Recognition of a peptidylprolyl isomerase by a 63-residue minibinder

The surface that the binder covered on its target, a peptidylprolyl isomerase from Sar, was an aromatic pocket bordered by strands and loops, with charged side chains around its rim. No binder described here was made or assayed, and all structures and outcomes were computed.

Target sequence: MFRSFFFLVAALIAAFTHAGTNEEGLKFLAAKEKEEGVVKLPSGLLYKEIRPGVGKTPTISQPTNCHYAGRLIDGTEFDSSYKRGQPLTFAPNQVIKGWTEAMMLMKEGAKWELYIPSELAYGDRGAGALIPGGAALIFDIEMLEVLDSK

Starting binder sequence: MTEEEERLAASPFPNPEDDDEEAFERFAALLEARMAGASEEELRRLAREFLEARRRYLRRQAQ

The two are predicted to dock like this:
């Protein structure tokens, strides 16, 4: 009797030890996927276009000038260029995978909200105590200008 | 590029798969300081140190 239960539990434990976005993150992303305006890409990246752009889309190495903010799914903001009062300039190949993918789809002038599974962010490693392993993240990104590569 | 222009080309949110452990450690320290309620002055200092470390890495990759 208990041996059959042990095999069932062991199989379930093995399945749950697989790396990836944690359960709270998966529930958040599943709910976000159903919201109006949210697009799910084949990678698992979700985004919502807050404001469309009209200019060019950057190549992977082309610098862009962006405002941004990053949050945990509980709303905790861990960074904001808006609060610092100054945007930053960087290329799509210089950031986490979810940002790289989104930036190469955005046009100059666009503002997107991103909902990023951990596999496209900080993975099982996390980042310090604030971003635990498996955390899904929320970002706002506003692409102000696509700059020429020199 | 001037040194100021190179500093403006820094990136936030370092990819954990990059070979840039100094910048990643400083990024994590910044996040932990925010959790701990550090002063605005301390947060600006930690943010500057992170961005400077990230800019050094990115400049090396561009050479």
């Amino acid at each position: 009797m208990f041996r059959s239960f042990f095999f069932l539990v062991a199989a379930l434990i093995a399945a749950f030890t697989h790396a990836g976005t944690n359960e709270e993150g998966l529930k958040f992303l599943a709910a976000k996927e159903k919201e109006e305006g949210v697009v799910k890409l084949p990678s698992g990246l979700l985004y919502k276009e807050i404001r469309p752009g009209v200019g060019k889309t950057p190549t992977i190495s082309q610098p862009t000038n962006c405002h941004y903010a990053g949050r945990l799914i509980d709303g905790t903001e861990f960074d904001s260029s808006y609060k610092r009062g100054q945007p930053l300039t960087f290329a799509p190949n210089q950031v986490i995978k979810g940002w790289t993918e989104a930036m190469m789809l955005m046009k100059e002038g666009a503002k997107w909200e991103l909902y990023i599974p951990s596999e496209l962010a900080y993975g099982d490693r996390g980042a310090g105590a604030l971003i635990p392993g498996g955390a899904a993240l929320i970002f706002d990104i506003e692409m102000l200008e696509v700059l020429d590569s020199k | 590029m001037t040194e100021e222009e190179e500093r403006l080309a820094a990136s936030p949110f370092p990819n954990p798969e990059d070979d840039d452990e100094e910048a990643f450690e400083r990024f994590a320290a910044l996040l932990e300081a925010r959790m701990a309620g550090a002063s605005e002055e301390e947060l600006r200092r930690l943010a500057r140190e992170f961005l400077e470390a990230r800019r050094r890495y990115l400049r090396r990759q561009a050479q």

The binder laid the loop between its first and second helices across this surface. Its Pro12 rested on the target's Tyr68, Leu88 and Phe90, while its Phe13 sat among Tyr68, Phe78, Asp79, Trp99 and Phe139 and made a backbone hydrogen bond with Ile96. The second helix covered the target loop running from Tyr122 to Ile131. Each trial made one substitution in the binder and was compared with the reference, the best design up to that point, which was initially the starting design.

In the first trial, Ala28→Pro was predicted to be indistinguishable from the reference in binding. The alanine, in the second helix, had only grazed the target's Ala127 and Gly128, and proline packed against both. Among other shifts, however, the binder's Phe24 and Leu31 lost contact with Ala127, so gains and losses may have cancelled. The substitution was not kept.

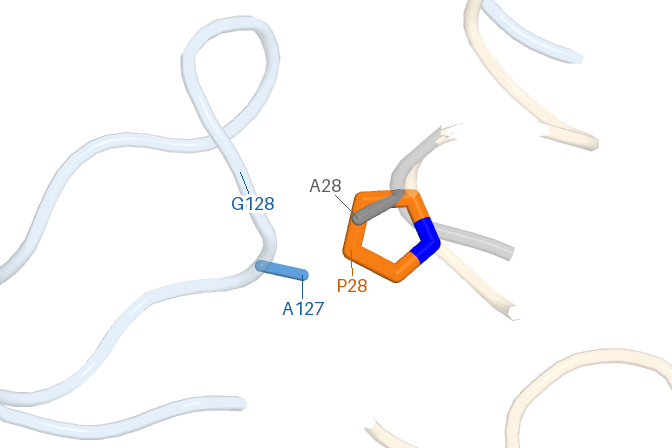
Ala28→Pro beside the target's Ala127 and Gly128, with the old side chain in gray, the new one in orange and target residues in blue. Throughout, dashed lines are the polar contacts of just the one model drawn; only those that persist from model to model count as bonds in the text.

Glu17→Phe, in the binding loop, strongly disfavored binding in the prediction. The glutamate had formed a salt bridge with the target's Lys97, whereas the variant could not be placed on the target with confidence. A large hydrophobic ring may have suited this polar edge poorly, and the trial did not show that the salt bridge itself was needed. Glu17 stayed.

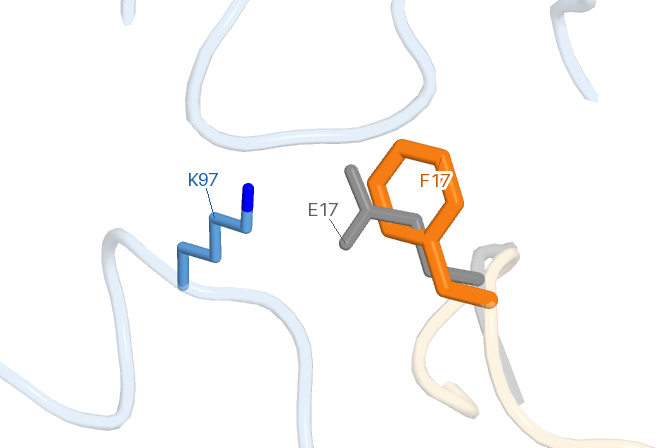
Glu17→Phe and the target's Lys97.

The Pro12→Met variant was expected to bind far worse than the reference. Proline had fitted against the target's Tyr68, Leu88 and Phe90, and no reliable arrangement of the complex emerged with methionine. Both residues are nonpolar, which suggested that the compact ring, or the restraint it placed on the loop, mattered more than hydrophobicity. The variant was discarded.

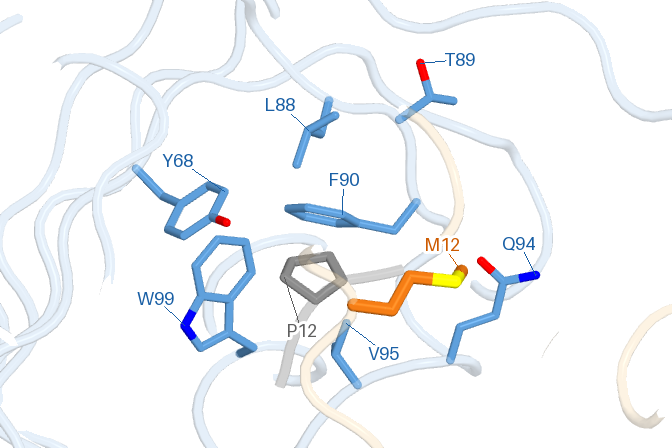
Pro12→Met among target residues including Tyr68, Leu88, Phe90 and Trp99.

Once Arg34→Asp was introduced in the second helix, the predicted interaction weakened greatly. The arginine had packed on the target's Phe78, hydrogen-bonded to its backbone and formed a salt bridge with Asp79. The variant's position on the target was uncertain, but a short acidic side chain would presumably have forfeited that pairing and faced Asp79 with a like charge. Arginine was retained.

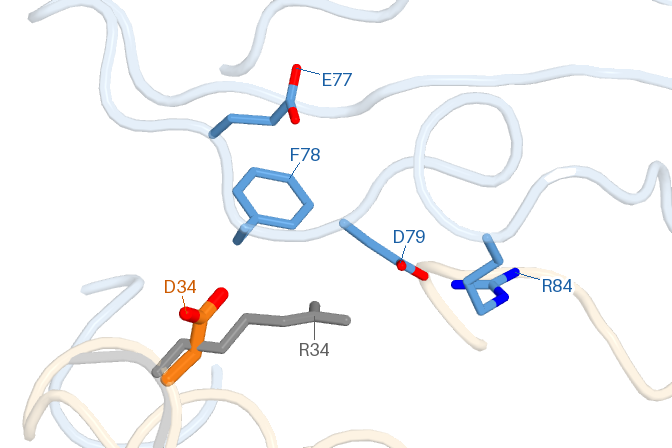
Arg34→Asp, laid onto the earlier design's pose, near the target's Glu77, Phe78, Asp79 and Arg84.

Pro12→Val was judged likely to bind far more loosely than the reference, and was dropped. No dependable model remained in which to look for proline's contacts with the target's Tyr68, Leu88 and Phe90. Valine is close to proline in size, so excess bulk was an unlikely explanation, and the loss of the ring that ties side chain to backbone a more plausible one.

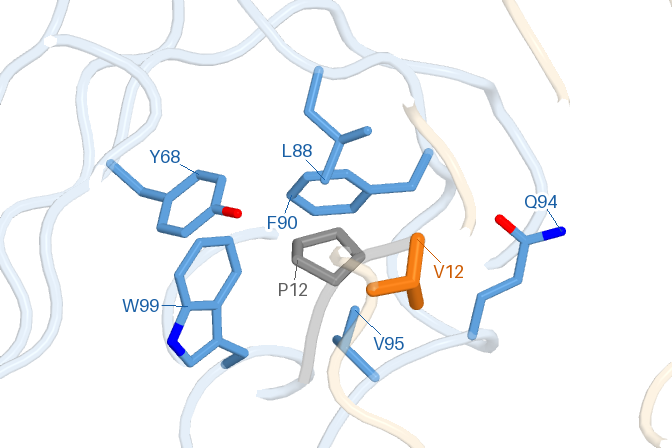
Pro12→Val with the target's Tyr68, Leu88, Phe90 and Trp99.

Phe24→Ala, in the second helix, disfavored binding in the model. The phenyl ring had lain against the target's Tyr122, Arg125 and Ala127, while alanine made no lasting contact. The salt bridge from the binder's Glu21 to Arg125 also disappeared, and a new contact between the binder's Leu8 and the target's Gln86 did not compensate. A methyl group was probably too short to engage this loop, and the reference stood.

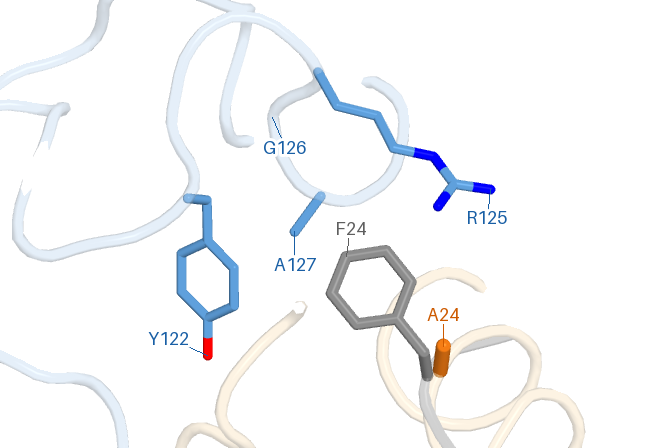
Phe24→Ala facing the target's Tyr122, Arg125, Gly126 and Ala127.

The Pro12→Lys variant was predicted to bind far worse and was set aside. It too yielded no trustworthy complex. Lysine would have brought a charge to the nonpolar patch formed by the target's Tyr68, Leu88 and Phe90, but since uncharged replacements had also fared badly, the absence of proline was the likelier common cause.

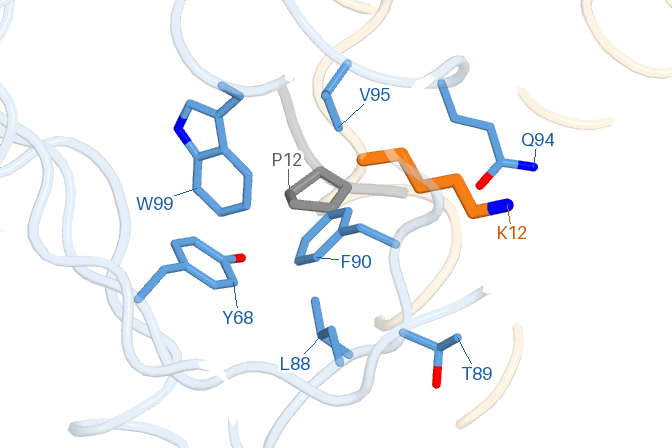
Pro12→Lys amid target residues including Tyr68, Leu88, Phe90 and Trp99.

With Pro16→Gly in the binding loop, the computed interaction weakened sharply. This proline had packed on the target's Tyr122, and its backbone had hydrogen-bonded to Arg125, whereas the variant had no well-defined placement. Glycine offers no side chain for packing and gives the backbone great freedom, so the loop may have lost both a contact and its preformed shape. Pro16 was kept.

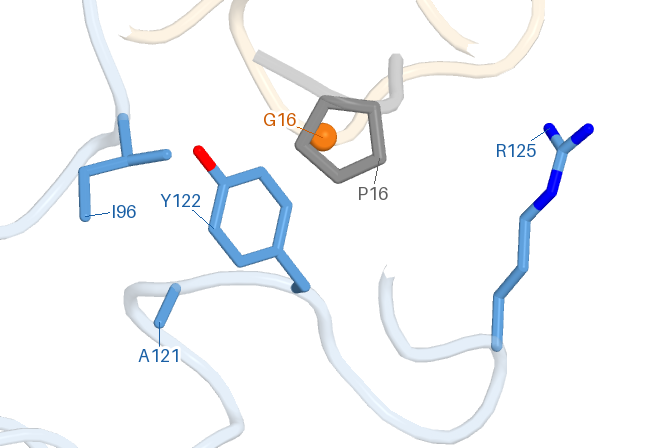
Pro16→Gly near the target's Ile96, Ala121, Tyr122 and Arg125.

Arg54→Tyr, in the third helix, was predicted to bind more loosely than the reference and was not adopted. Arginine had donated a hydrogen bond to the backbone of the target's Gln94. The variant could not be positioned with any certainty, so it could only be inferred that a rigid aromatic side chain was less able to reach that backbone than a long, flexible donor.

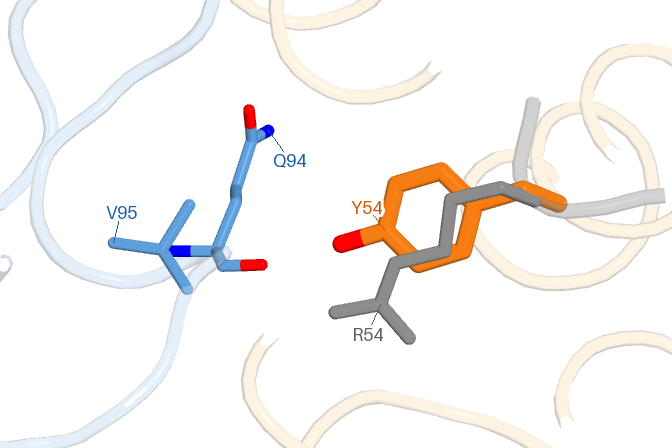
Arg54→Tyr, laid onto the earlier design's pose, beside the target's Gln94 and Val95.

Ala9→Phe, in the first helix, had an unfavorable influence on modelled binding and was left out. Both residues merely brushed the target's Thr89. Elsewhere the binder gained contacts with Trp99, Gly126 and Leu130, but lost packing on Ala127 and the hydrogen bond from its Arg34 to the Phe78 backbone. These mixed changes did not clearly explain the result.

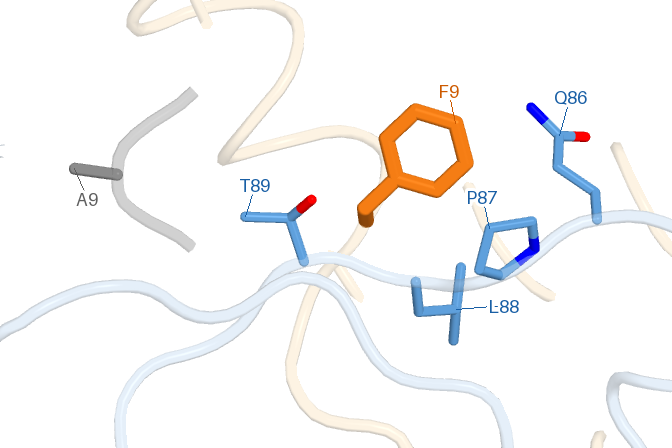
Ala9→Phe near the target's Gln86, Pro87, Leu88 and Thr89, with the old binder laid onto the new pose.

The Met35→Phe variant was predicted to bind the target better. Methionine, in the second helix, had packed only on the target's Leu130, whereas phenylalanine also reached Thr76, Glu77 and Phe78. The broad ring probably filled the space between these two stretches of the target more fully. The binder's Pro12 also gained contact with Trp99, although Phe27 and Leu31 left Ala127 and Arg34 lost its hydrogen bond to the Phe78 backbone. This variant became the reference.

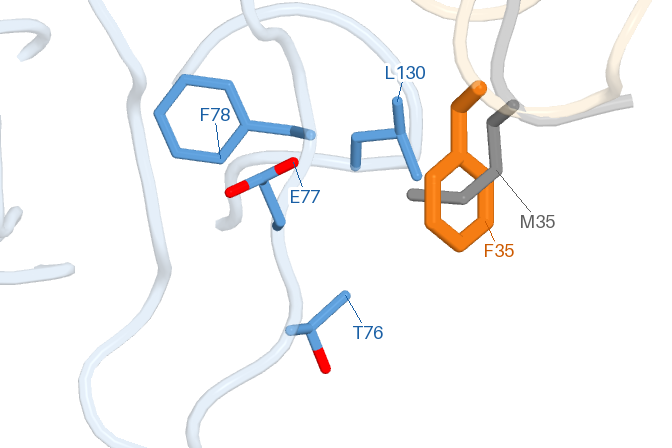
Met35→Phe with the target's Thr76, Glu77, Phe78 and Leu130, the old binder laid onto the new pose.

After Glu17→Asp was introduced, the predicted interaction persisted essentially unaltered. Aspartate formed the same salt bridge with the target's Lys97 as glutamate had, the flexible lysine presumably accommodating the shorter side chain. The reference did not change.

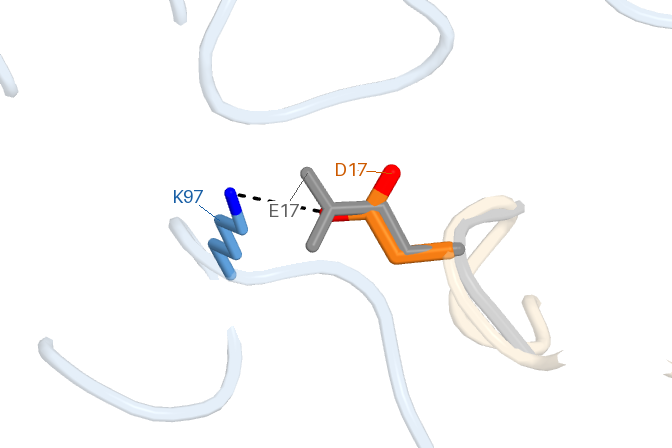
Glu17→Asp and the target's Lys97.

Asp19→Met, in the binding loop, was predicted to bind far more tightly than the reference. Aspartate had made no persistent contact with the target, and methionine touched Tyr122 only lightly, while the binder's Phe35 lost its contact with Glu77. So little new contact did not account for so large an effect. A long nonpolar side chain may have helped to settle the loop beside Tyr122. The new reference carried both Met19 and Phe35.

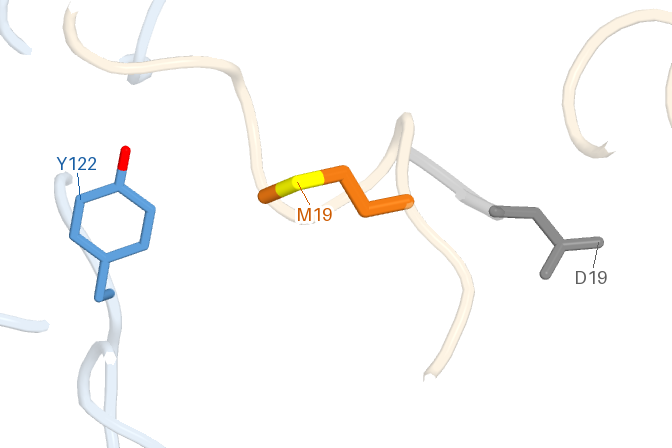
Asp19→Met beside the target's Tyr122.

Arg34→Met, in the second helix, strongly disfavored predicted binding. In the current reference, arginine packed on the target's Asp79 and Arg84 and formed a salt bridge with Asp79, despite the like charge of Arg84 close by. Methionine kept only the packing on Asp79, which the binder's Leu31 no longer touched, and added contacts from Phe35 to Thr76 and Glu77 did not make up the loss. Together with the aspartate variant, this pointed to the positive charge as the important feature. Arg34 remained.

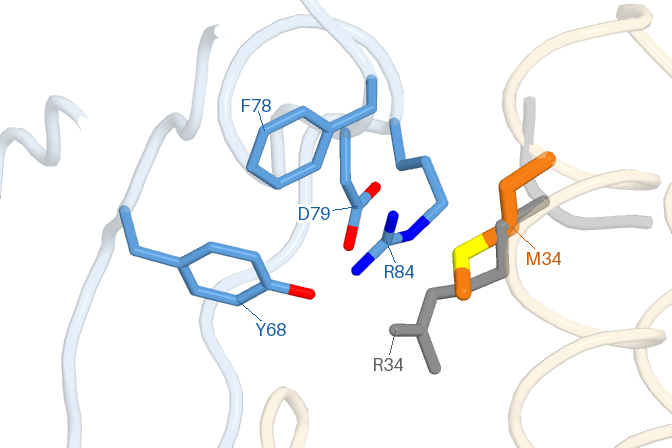
Arg34→Met with the target's Tyr68, Phe78, Asp79 and Arg84.

The Leu8→Ile variant was expected to bind about as well as the reference. Leucine, in the first helix, had just skimmed the target's Thr89, and isoleucine skimmed Thr89 and Gln94. Such marginal contact probably left little to distinguish the two isomers, and leucine was retained.

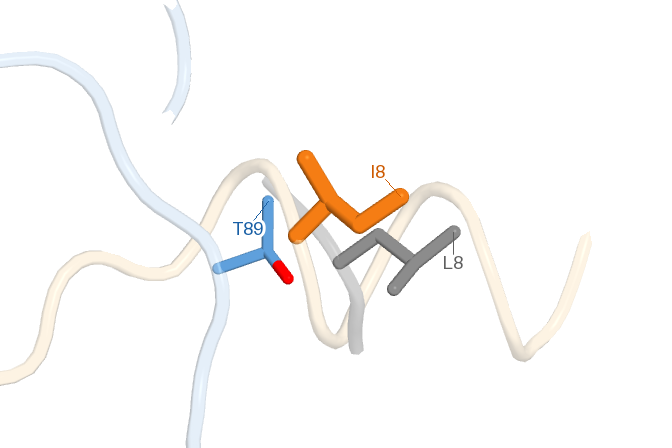
Leu8→Ile next to the target's Thr89.

Once Met19→Ala was introduced in the loop, the modelled interaction weakened. The light touch on the target's Tyr122 vanished, although the binder's Phe35 gained contacts with Thr76 and Glu77. Alanine is uncharged like methionine, so the earlier gain appeared to owe something to the longer side chain and not merely to the removal of aspartate's charge. Met19 was kept.

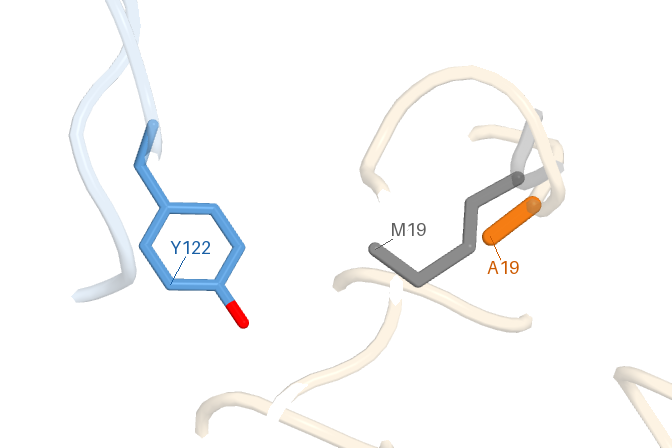
Met19→Ala beside the target's Tyr122.

Phe24→Glu was predicted to bind much like the reference. Packing on the target's Tyr122, Arg125 and Ala127 gave way to a salt bridge with Arg125. Elsewhere the binder's Phe35 reached Glu77, and its Glu32 lost a hydrogen bond to the Ala129 backbone. Arginine offers both a surface for packing and a charge, so either a ring or a carboxylate could apparently serve where alanine, in an earlier reference, had not. Phenylalanine stayed.

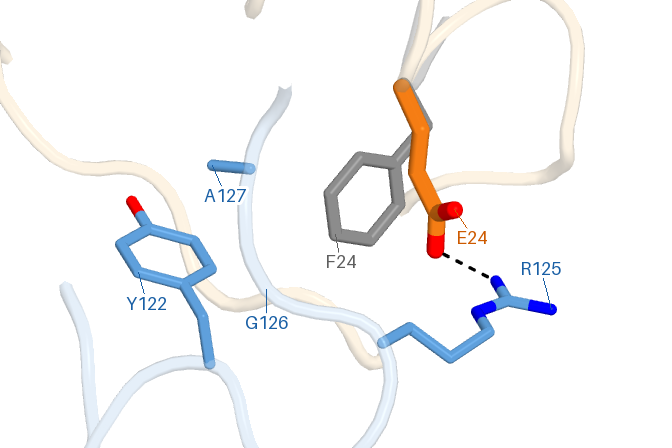
Phe24→Glu facing the target's Tyr122, Arg125, Gly126 and Ala127.

Glu17→Lys, in the binding loop, had a neutral influence on computed binding and was not carried forward. The salt bridge with the target's Lys97 was lost and the new lysine found no stable partner, while the binder's Asn15 gained a hydrogen bond to the Val95 backbone and Phe35 touched Glu77. The bridge thus seemed dispensable, and the earlier result with phenylalanine more likely reflected its aromatic, hydrophobic character.

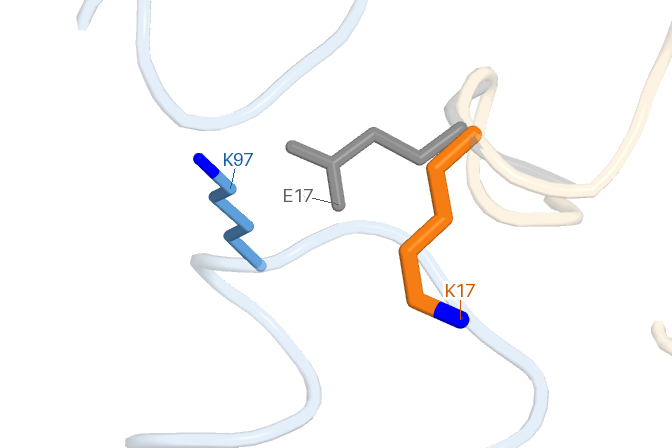
Glu17→Lys and the target's Lys97.

The best design overall combined Met35→Phe with Asp19→Met. It was predicted to bind far better than the starting design, and its interface was modelled with confidence.

Final binder sequence: MTEEEERLAASPFPNPEDMDEEAFERFAALLEARFAGASEEELRRLAREFLEARRRYLRRQAQ

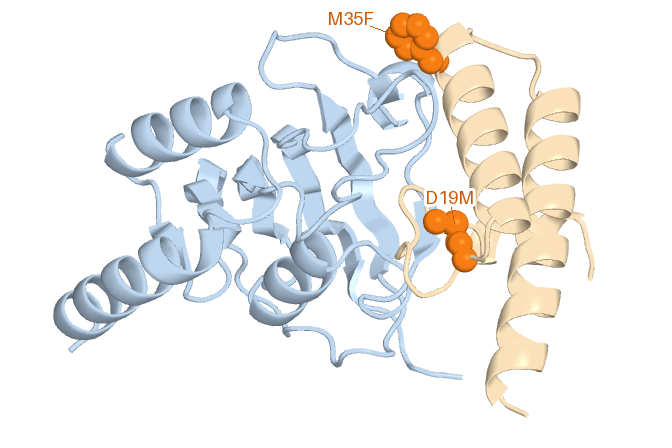
The whole final complex, with the target in pale blue, the binder in pale orange and the side chains that differ from the start as orange spheres.

Against this target, the predictions favored a binder loop with proline at position 12, lying on the target's Tyr68, Leu88, Phe90 and Trp99, and proline at position 16, lying on Tyr122. The binder's Phe13 filled the aromatic pocket, and its Phe27 and Leu31 covered the adjoining target loop, although none of these was varied. In the second helix the predictions favored arginine at position 34, opposite the target's Asp79, and an aromatic ring at position 35, between Phe78 and Leu130. Position 24 accepted either a ring or a carboxylate that could engage the target's Arg125. Methionine was preferred at position 19, for reasons the contacts left largely unexplained, and arginine over tyrosine at position 54. Position 17 tolerated either charge, and the substitutions tried at positions 8 and 28 made little difference. The changes to avoid, by these predictions, were replacing either of those loop prolines, removing the positive charge at 34, shortening 19 or 24 to alanine, and placing phenylalanine at 9 or 17.